Q: What surface does this nanobody cover on its target, a polysaccharide biosynthesis domain-containing protein?

Target: MAMRLPSADELEQLEDIEKQWAVKAMHHAETYFKLISAIDPRQLRLTNIDDEILKDFEETFPEIDVVHLDEEQFKSPAGKEKWRNFVNKYEKRVNEFNFGSLIRIDCREDYTEQNTMFGVRMQFYAIEIARNKKGLNDSLRQKK

Starting binder: EVQLVESGGGLVQAGGSLRLSCVASGITLSNYLMAWYRQPPGNERDWVATIQGSDTDYADSVKGRFTVSRDNAKNTLYLQMNSLEPEDTATYYCWDFAWDIWGQGTLVTVSS

Modelled complex:
């Protein structure tokens, strides 16, 4: 229960668990980043129901700034409850809805350790659909 | 109404075995990283085992003796505990990493 004031051993254990989650999600993140770097992100469809997910996300989370995420809005107890309720709505509608995923905190940057947050696939879809539709990922598409 | 409910705890002699269950409701367990923790009497909570998909990991103190598994059809997480020792005495909890959901725990007492 009291995960807010962990011991030094508990902090180390939490880091190891986060690493396990991250390893499972890294292939997906690498594939996605290559894709948005190579093709027009505004044209990218992530699910069969992207428009519905975007509308639901914008209505449910008007406070979230998708340019630079505030981790508190995802990782706090209140944030987790609200996001869990959002994610669960898609269990029968989105394949892989709860798979582990990595989410960039700042949409202008790469998947670096400092710019990566852990989440589930539906959180990834909501955020990245919004980023793609708003043109916030366009600058990642650089040709040299 | 998301709940994780542990069961299967009890009194067992050293060298014995128990199988703990963690039944989830309101959340589908498949694909989430799940863990077992334990809290010995008067001590802090310790990590025991992790499962994500088919991948498992264990604390050194239980490696080779404990096995974590999942039955997705029953939405249930298991902890098989073999060769139990008195230092395994604790309240055992299951935990979901993604949403930070804990069960209420099940007490395991291992007597000499």
């Amino acid at each position: 229960m009291a995960m807010r004031l962990p011991s030094a051993d508990e902090l180390e254990q939490l880091e190891d668990i986060e690493k396990q989650w991250a390893v499972k999600a890294m292939h997906h993140a690498e594939t996605y980043f290559k894709l948005i770097s190579a093709i027009d992100p505004r044209q990218l469809r992530l699910t069969n129901i992207d428009d519905e997910i975007l509308k639901d996300f914008e209505e449910t989370f008007p406070e979230i700034d998708v340019v630079h995420l505030d981790e508190e809005q995802f990782k706090s107890p209140a944030g987790k409850e609200k996001w869990r309720n959002f994610v669960n709505k898609y269990e029968k509608r989105v394949n892989e809805f709860n798979f582990g995923s990595l989410i960039r905190i700042d949409c202008r940057e790469d998947y670096t350790e400092q710019n990566t947050m852990f989440g589930v696939r539906m959180q990834f879809y909501a955020i990245e659909i919004a980023r793609n539709k708003k043109g916030l990922n366009d600058s990642l598409r650089q040709k040299k | 109404e998301v709940q994780l409910v542990e069961s299967g705890g009890g009194l067992v002699q050293a060298g014995g075995s128990l199988r703990l269950s963690c039944v989830a409701s309101g959340i589908t367990l498949s694909n989430y990283l799940m863990a077992w923790y334990r809290q010995p009497p008067g001590n802090e909570r310790d990590w025991v085992a992790t499962i994500q998909g088919s991948d498992t990991d264990y604390a050194d103190s239980v490696k080779g003796r404990f096995t974590v598994s999942r039955d997705n059809a029953k939405n249930t997480l298991y902890l098989q505990m073999n060769s139990l020792e008195p230092e395994d005495t604790a309240t055992y909890y299951c935990w979901d990493f993604a949403w930070d959901i804990w069960g209420q725990g099940t007490l395991v007492t291992v007597s000499s």

A: A mostly helical face, including target I17, W21, K24 and the stretch from K80 to E91, plus a loop carrying F97, N98 and F99. Structures and outcomes alike come from computation, not experiment. Edits are always in the binder, numbered sequentially rather than by an antibody scheme.

Q: The first mutant has N to F at position 31 and L to Q at 33. N31 hydrogen-bonds to target N98, and L33 rests on target I17 and W21. Real talk, is this bad news?

A: Yes, predicted binding suffers badly, and no reliable pose emerges. Losing a hydrogen bond and a hydrophobic contact together may be too much.

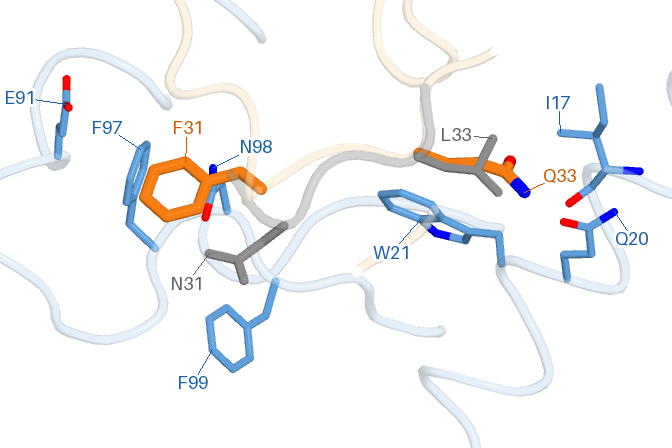
F31 and Q33 overlaid on the parent pose near target W21 and N98, with old side chains gray, new ones orange and target residues blue. Throughout, dashed lines are the polar contacts of just the one model drawn; the text goes by what most predictions agree on, which may be fewer bonds.

Q: Take D to L at 57 and W to Y at 99. D57 grazes target Q20, while W99 lies against target K80, W83, R84, V87 and V120. Is binding unchanged?

A: No, modelled binding drops sharply, with no dependable placement. Tyrosine probably cannot cover the patch that tryptophan spans.

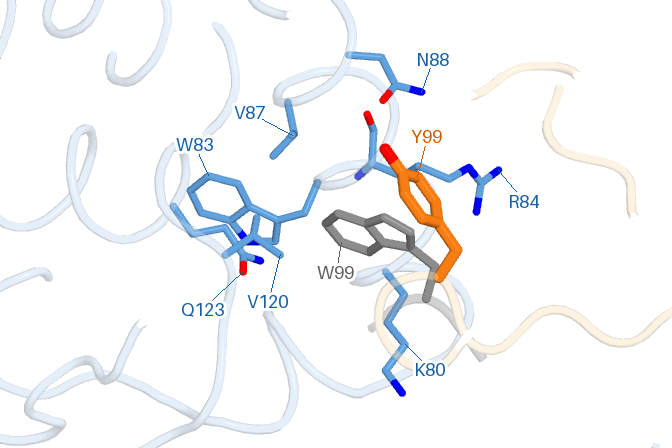
W to Y at 99, overlaid on the parent pose by target W83, R84 and V87.

Q: Would S to L at 30 and F to G at 97 disrupt binding? S30 has a backbone hydrogen bond to target N98, and binder F97 meets target I17, E18 and W21.

A: Yes, severe disruption is predicted, and the pose is uncertain. Glycine removes the whole ring, likely leaving a gap.

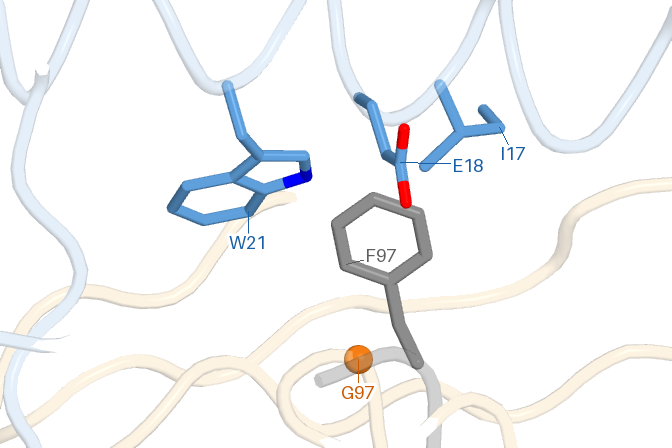
F to G at 97, by target I17, E18 and W21.

Q: Classify W to M at 95 with W to I at 99: enhancing, neutral or detrimental? W95 covers target L14 and I17, and W99 the patch around target W83.

A: Strongly detrimental in the prediction, with no trustworthy pose. These smaller side chains probably cannot replace broad aromatic surfaces.

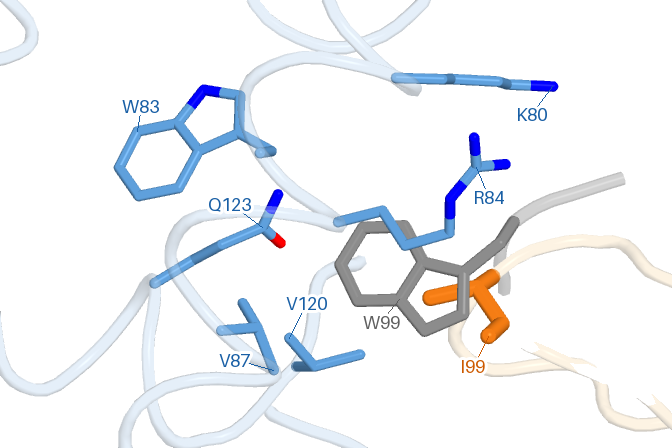
W to I at 99, by target W83, V87 and V120.

Q: What consequence do S to R at 30 and Y to L at 32 have? Both old residues contact target N98, and Y32 also reaches target V120.

A: Predicted binding becomes stronger, so both enter the parent sequence. R30 keeps the backbone bond, L32 touches only target N98, and binder T28 gains contacts with target F97 and N98. The binder's first loop may seat better.

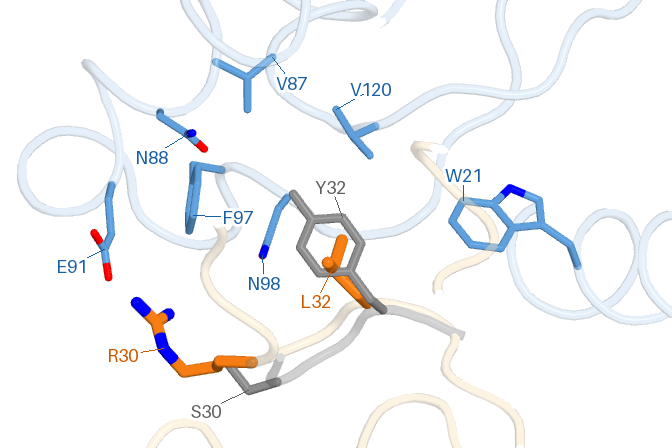
S to R at 30 and Y to L at 32, by target N98 and V120.

Q: Give me a call on R to Y at 30 with T to H at 50: keep, cut or indifferent? R30 bonds to target N98, and T50 has no steady partner.

A: Cut; computed binding worsens greatly. Y30 adds packing on target F97 and H50 hydrogen-bonds to target Q20, so the contacts don't explain it.

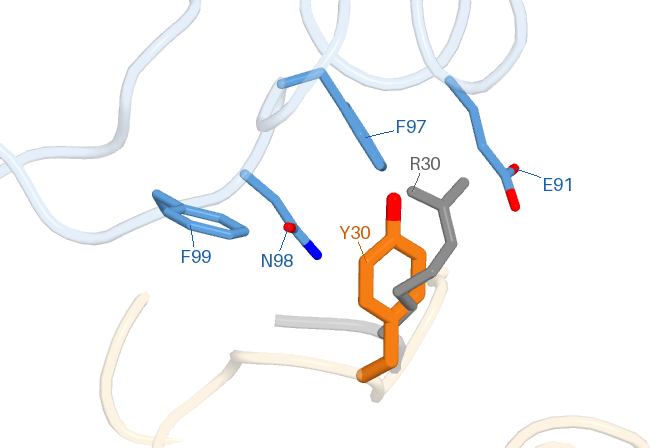
R to Y at 30, by target F97 and N98.

Q: Are T to Y at 28 and R to K at 30 bad news? T28 hydrogen-bonds to target E91, and both make backbone bonds to target N98.

A: No, the predicted news is neutral, and the parent sequence stays. Y28 trades the E91 bond for packing on target N88, while K30 bonds to target N95. Lysine, also long and positive, plausibly stands in for arginine.

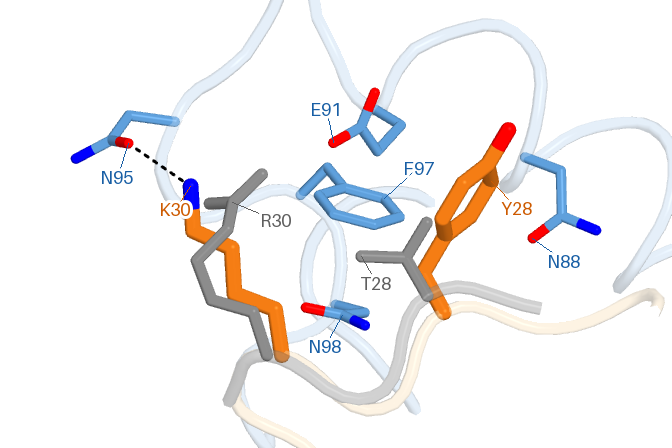
T to Y at 28 and R to K at 30, by target N88, E91 and N95.

Q: Do I to T at 27 and T to A at 28 leave binding unchanged? I27 leans on target R84, and T28 on target E91 and F97.

A: No, expected binding goes down. T27 only brushes target R84, and A28 loses the bond to target E91 and contact with target F97. Together those losses may explain it.

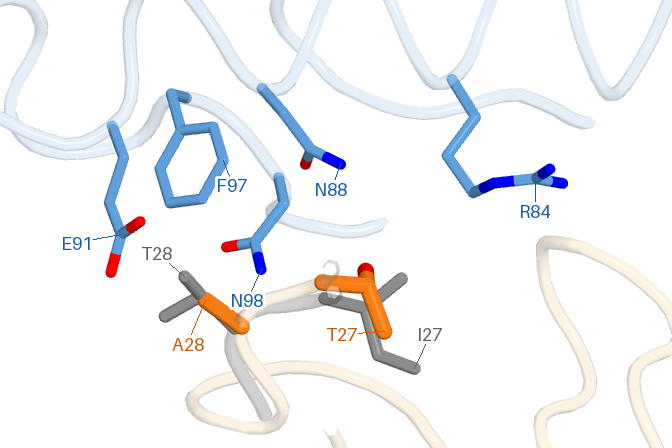
I to T at 27 and T to A at 28, by target R84 and E91.

Q: Would L to F at 32 and I to H at 101 disrupt binding? L32 touches target N98, and I101 skims target R84.

A: Yes, modelled binding is heavily disrupted. Both keep their partners, but binder I27 comes off target R84. Perhaps the bulkier ring shifts the loop.

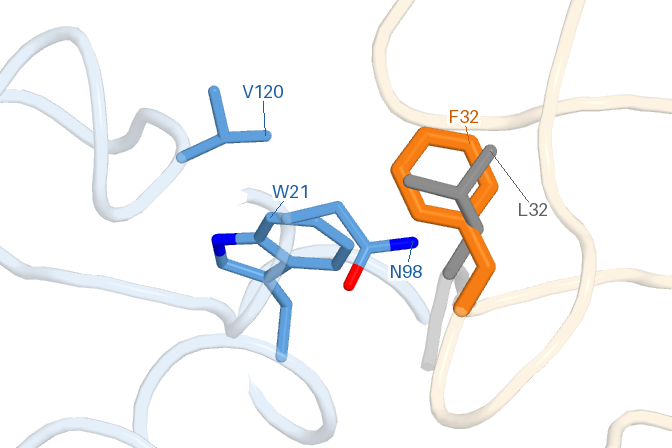
L to F at 32, by target W21, N98 and V120.

Q: How would you classify L to N at 33 with G to E at 53? L33 started out against target I17 and W21, and G53 has no lasting contact.

A: Enhancing, by prediction, and both join the parent sequence. N33 stays on target W21, while E53 meets target F99 and forms a salt bridge with target K24. That charge pairing is a likely contributor, though neither edit appears alone.

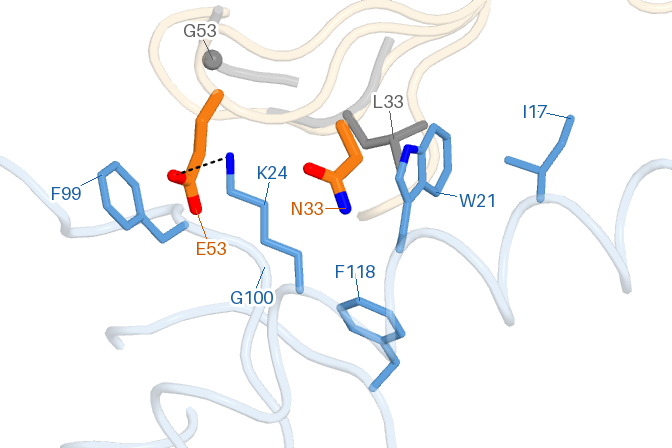
L to N at 33 and G to E at 53, by target W21, K24 and F99.

Q: What follows from N to D at 31 and L to Y at 32? N31 hydrogen-bonds to target N98 and the backbone of target N95, and L32 touches target N98.

A: Computed binding becomes much weaker. D31 loses both bonds, and Y32 gains no partner. Either could matter, though the result echoes the earlier ring placed at 32.

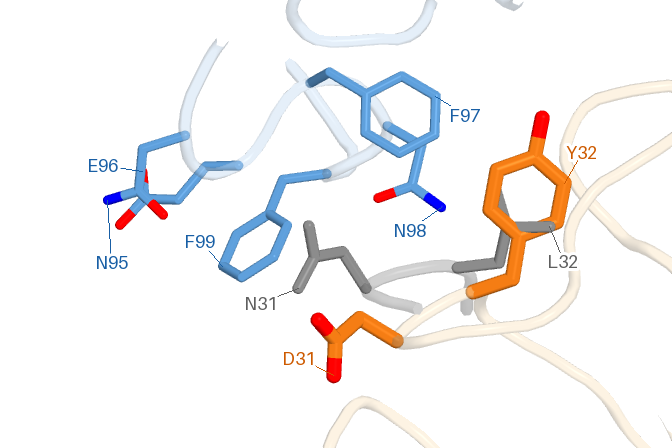
N to D at 31 and L to Y at 32, by target N95, N98 and F99.

Q: Keep or cut I to V at 51 with F to L at 97? I51 grazes target W21, and binder F97 sits against target E18, W21 and F118.

A: Cut; predicted binding worsens. Both retain their neighbours, but binder E53 and D55 lose their salt bridges to target K24. Leucine may fill the aromatic site less well.

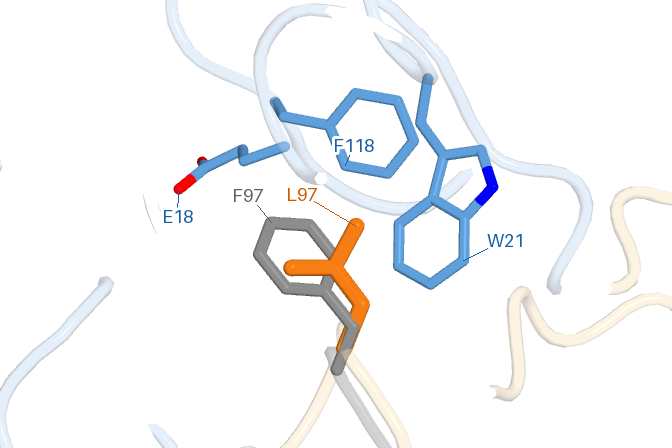
F to L at 97, by target E18, W21 and F118.

Q: Real talk, is N to D at 31 with F to Y at 97 bad news? N31 bonds to target N95 and N98, and the ring at 97 lies beside target E18.

A: No, good news: modelled binding rises, and the parent sequence takes both. Y97 keeps the ring's packing and adds a hydrogen bond to target E18. D31 rests on target N98 and F99 without the old bonds, so the new hydroxyl is a plausible but unproven cause.

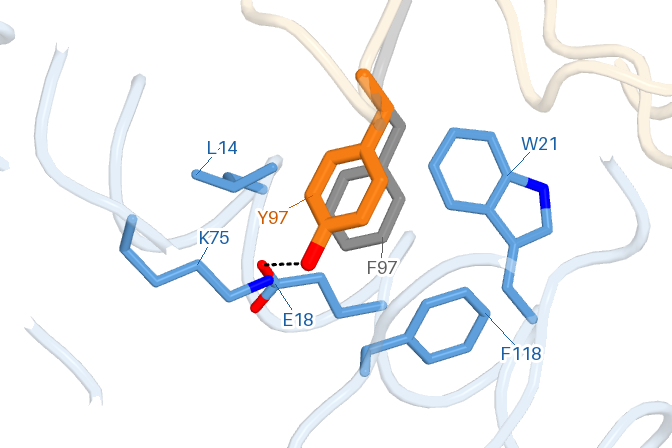
F to Y at 97, by target E18, W21 and F118.

Q: Do R to S at 30 and I to V at 101 leave binding unchanged? R30 now bonds to the backbone of target E91 and N95 and lies on target F97. I101 hardly reaches target R84.

A: No, expected binding falls steeply, leaving no credible pose. Serine is probably too short to replace arginine's contacts.

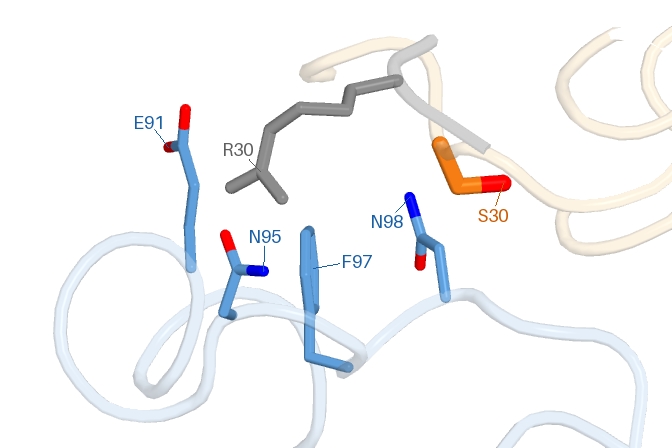
R to S at 30, overlaid on the parent pose by target E91, N95 and F97.

Q: Would D to N at 31 and L to R at 32 disrupt binding? Both old residues touch target N98, and D31 also target F99.

A: Yes, predicted binding declines. R32 hydrogen-bonds to target N98, but binder T28 and R30 lose their packing on target F97, suggesting a displaced loop.

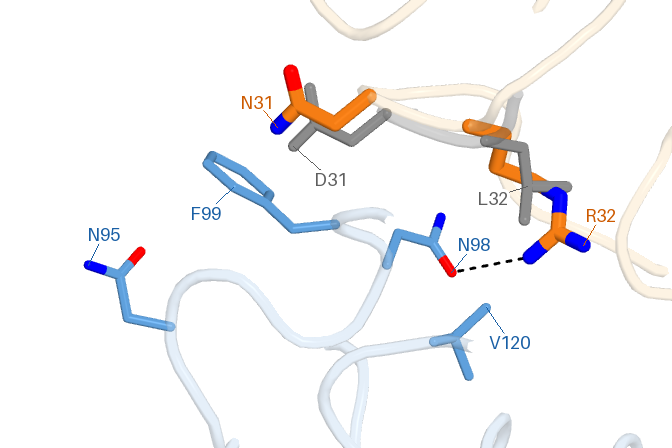
D to N at 31 and L to R at 32, by target N98 and F99.

Q: Classify R to F at 30 with D to K at 31. R30 holds the target backbone at E91 and N95, and D31 meets target N98 and F99.

A: Highly detrimental, as computed. F30 loses those two bonds, and K31 touches only target F99. A likely factor is that phenylalanine's side chain has no hydrogen-bond donor.

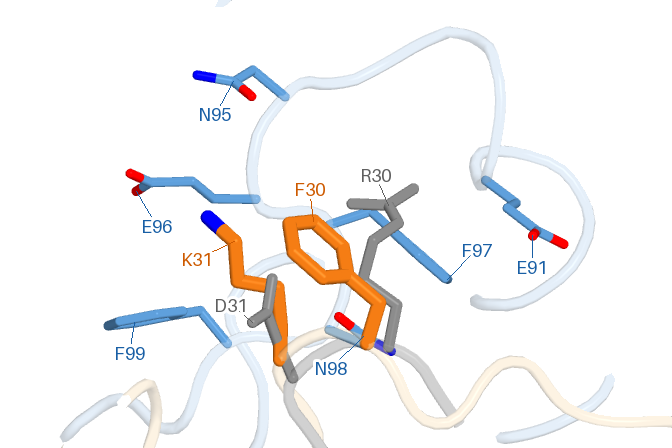
R to F at 30 and D to K at 31, by target E91, N95 and F99.

Q: From those same contacts, what consequence do R to W at 30 and D to H at 31 have?

A: Modelled binding becomes weaker. W30 lies against target E91 and F97, and H31 makes a backbone bond to target N98. These apparently do not make up for arginine's hydrogen bonds.

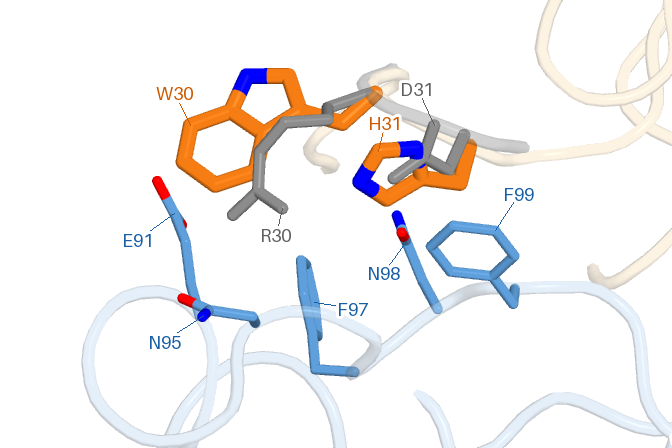
R to W at 30 and D to H at 31, by target E91, F97 and N98.

Q: Which design comes out best?

A: The one carrying R30, D31, L32, N33, E53 and Y97, with a confident pose and far better predicted binding than the start.

Final binder: EVQLVESGGGLVQAGGSLRLSCVASGITLRDLNMAWYRQPPGNERDWVATIQESDTDYADSVKGRFTVSRDNAKNTLYLQMNSLEPEDTATYYCWDYAWDIWGQGTLVTVSS

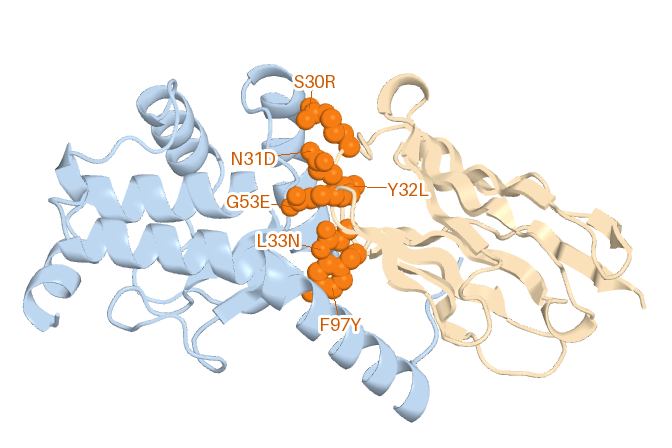
The final complex, with the target pale blue, the binder pale orange and changed side chains as orange spheres.

Q: So what does this target want from a binder?

A: Edits come in pairs, so single-position lessons are inferences. The predictions favor large aromatics in the binder's third loop: W95 on target L14, W99 across the patch around target W83, and Y97 on target W21 and F118 while bonding to E18. They also favor an acid at 53 facing target K24, alongside asparagine at 33.

In the first loop, they favor I27 and T28 against target R84 and E91, a long, positive hydrogen-bond donor at 30, and leucine at 32 beside target N98. They argue against rings or a return to serine at 30, aromatics or arginine at 32, and shrinking the aromatics at 95, 97 or 99.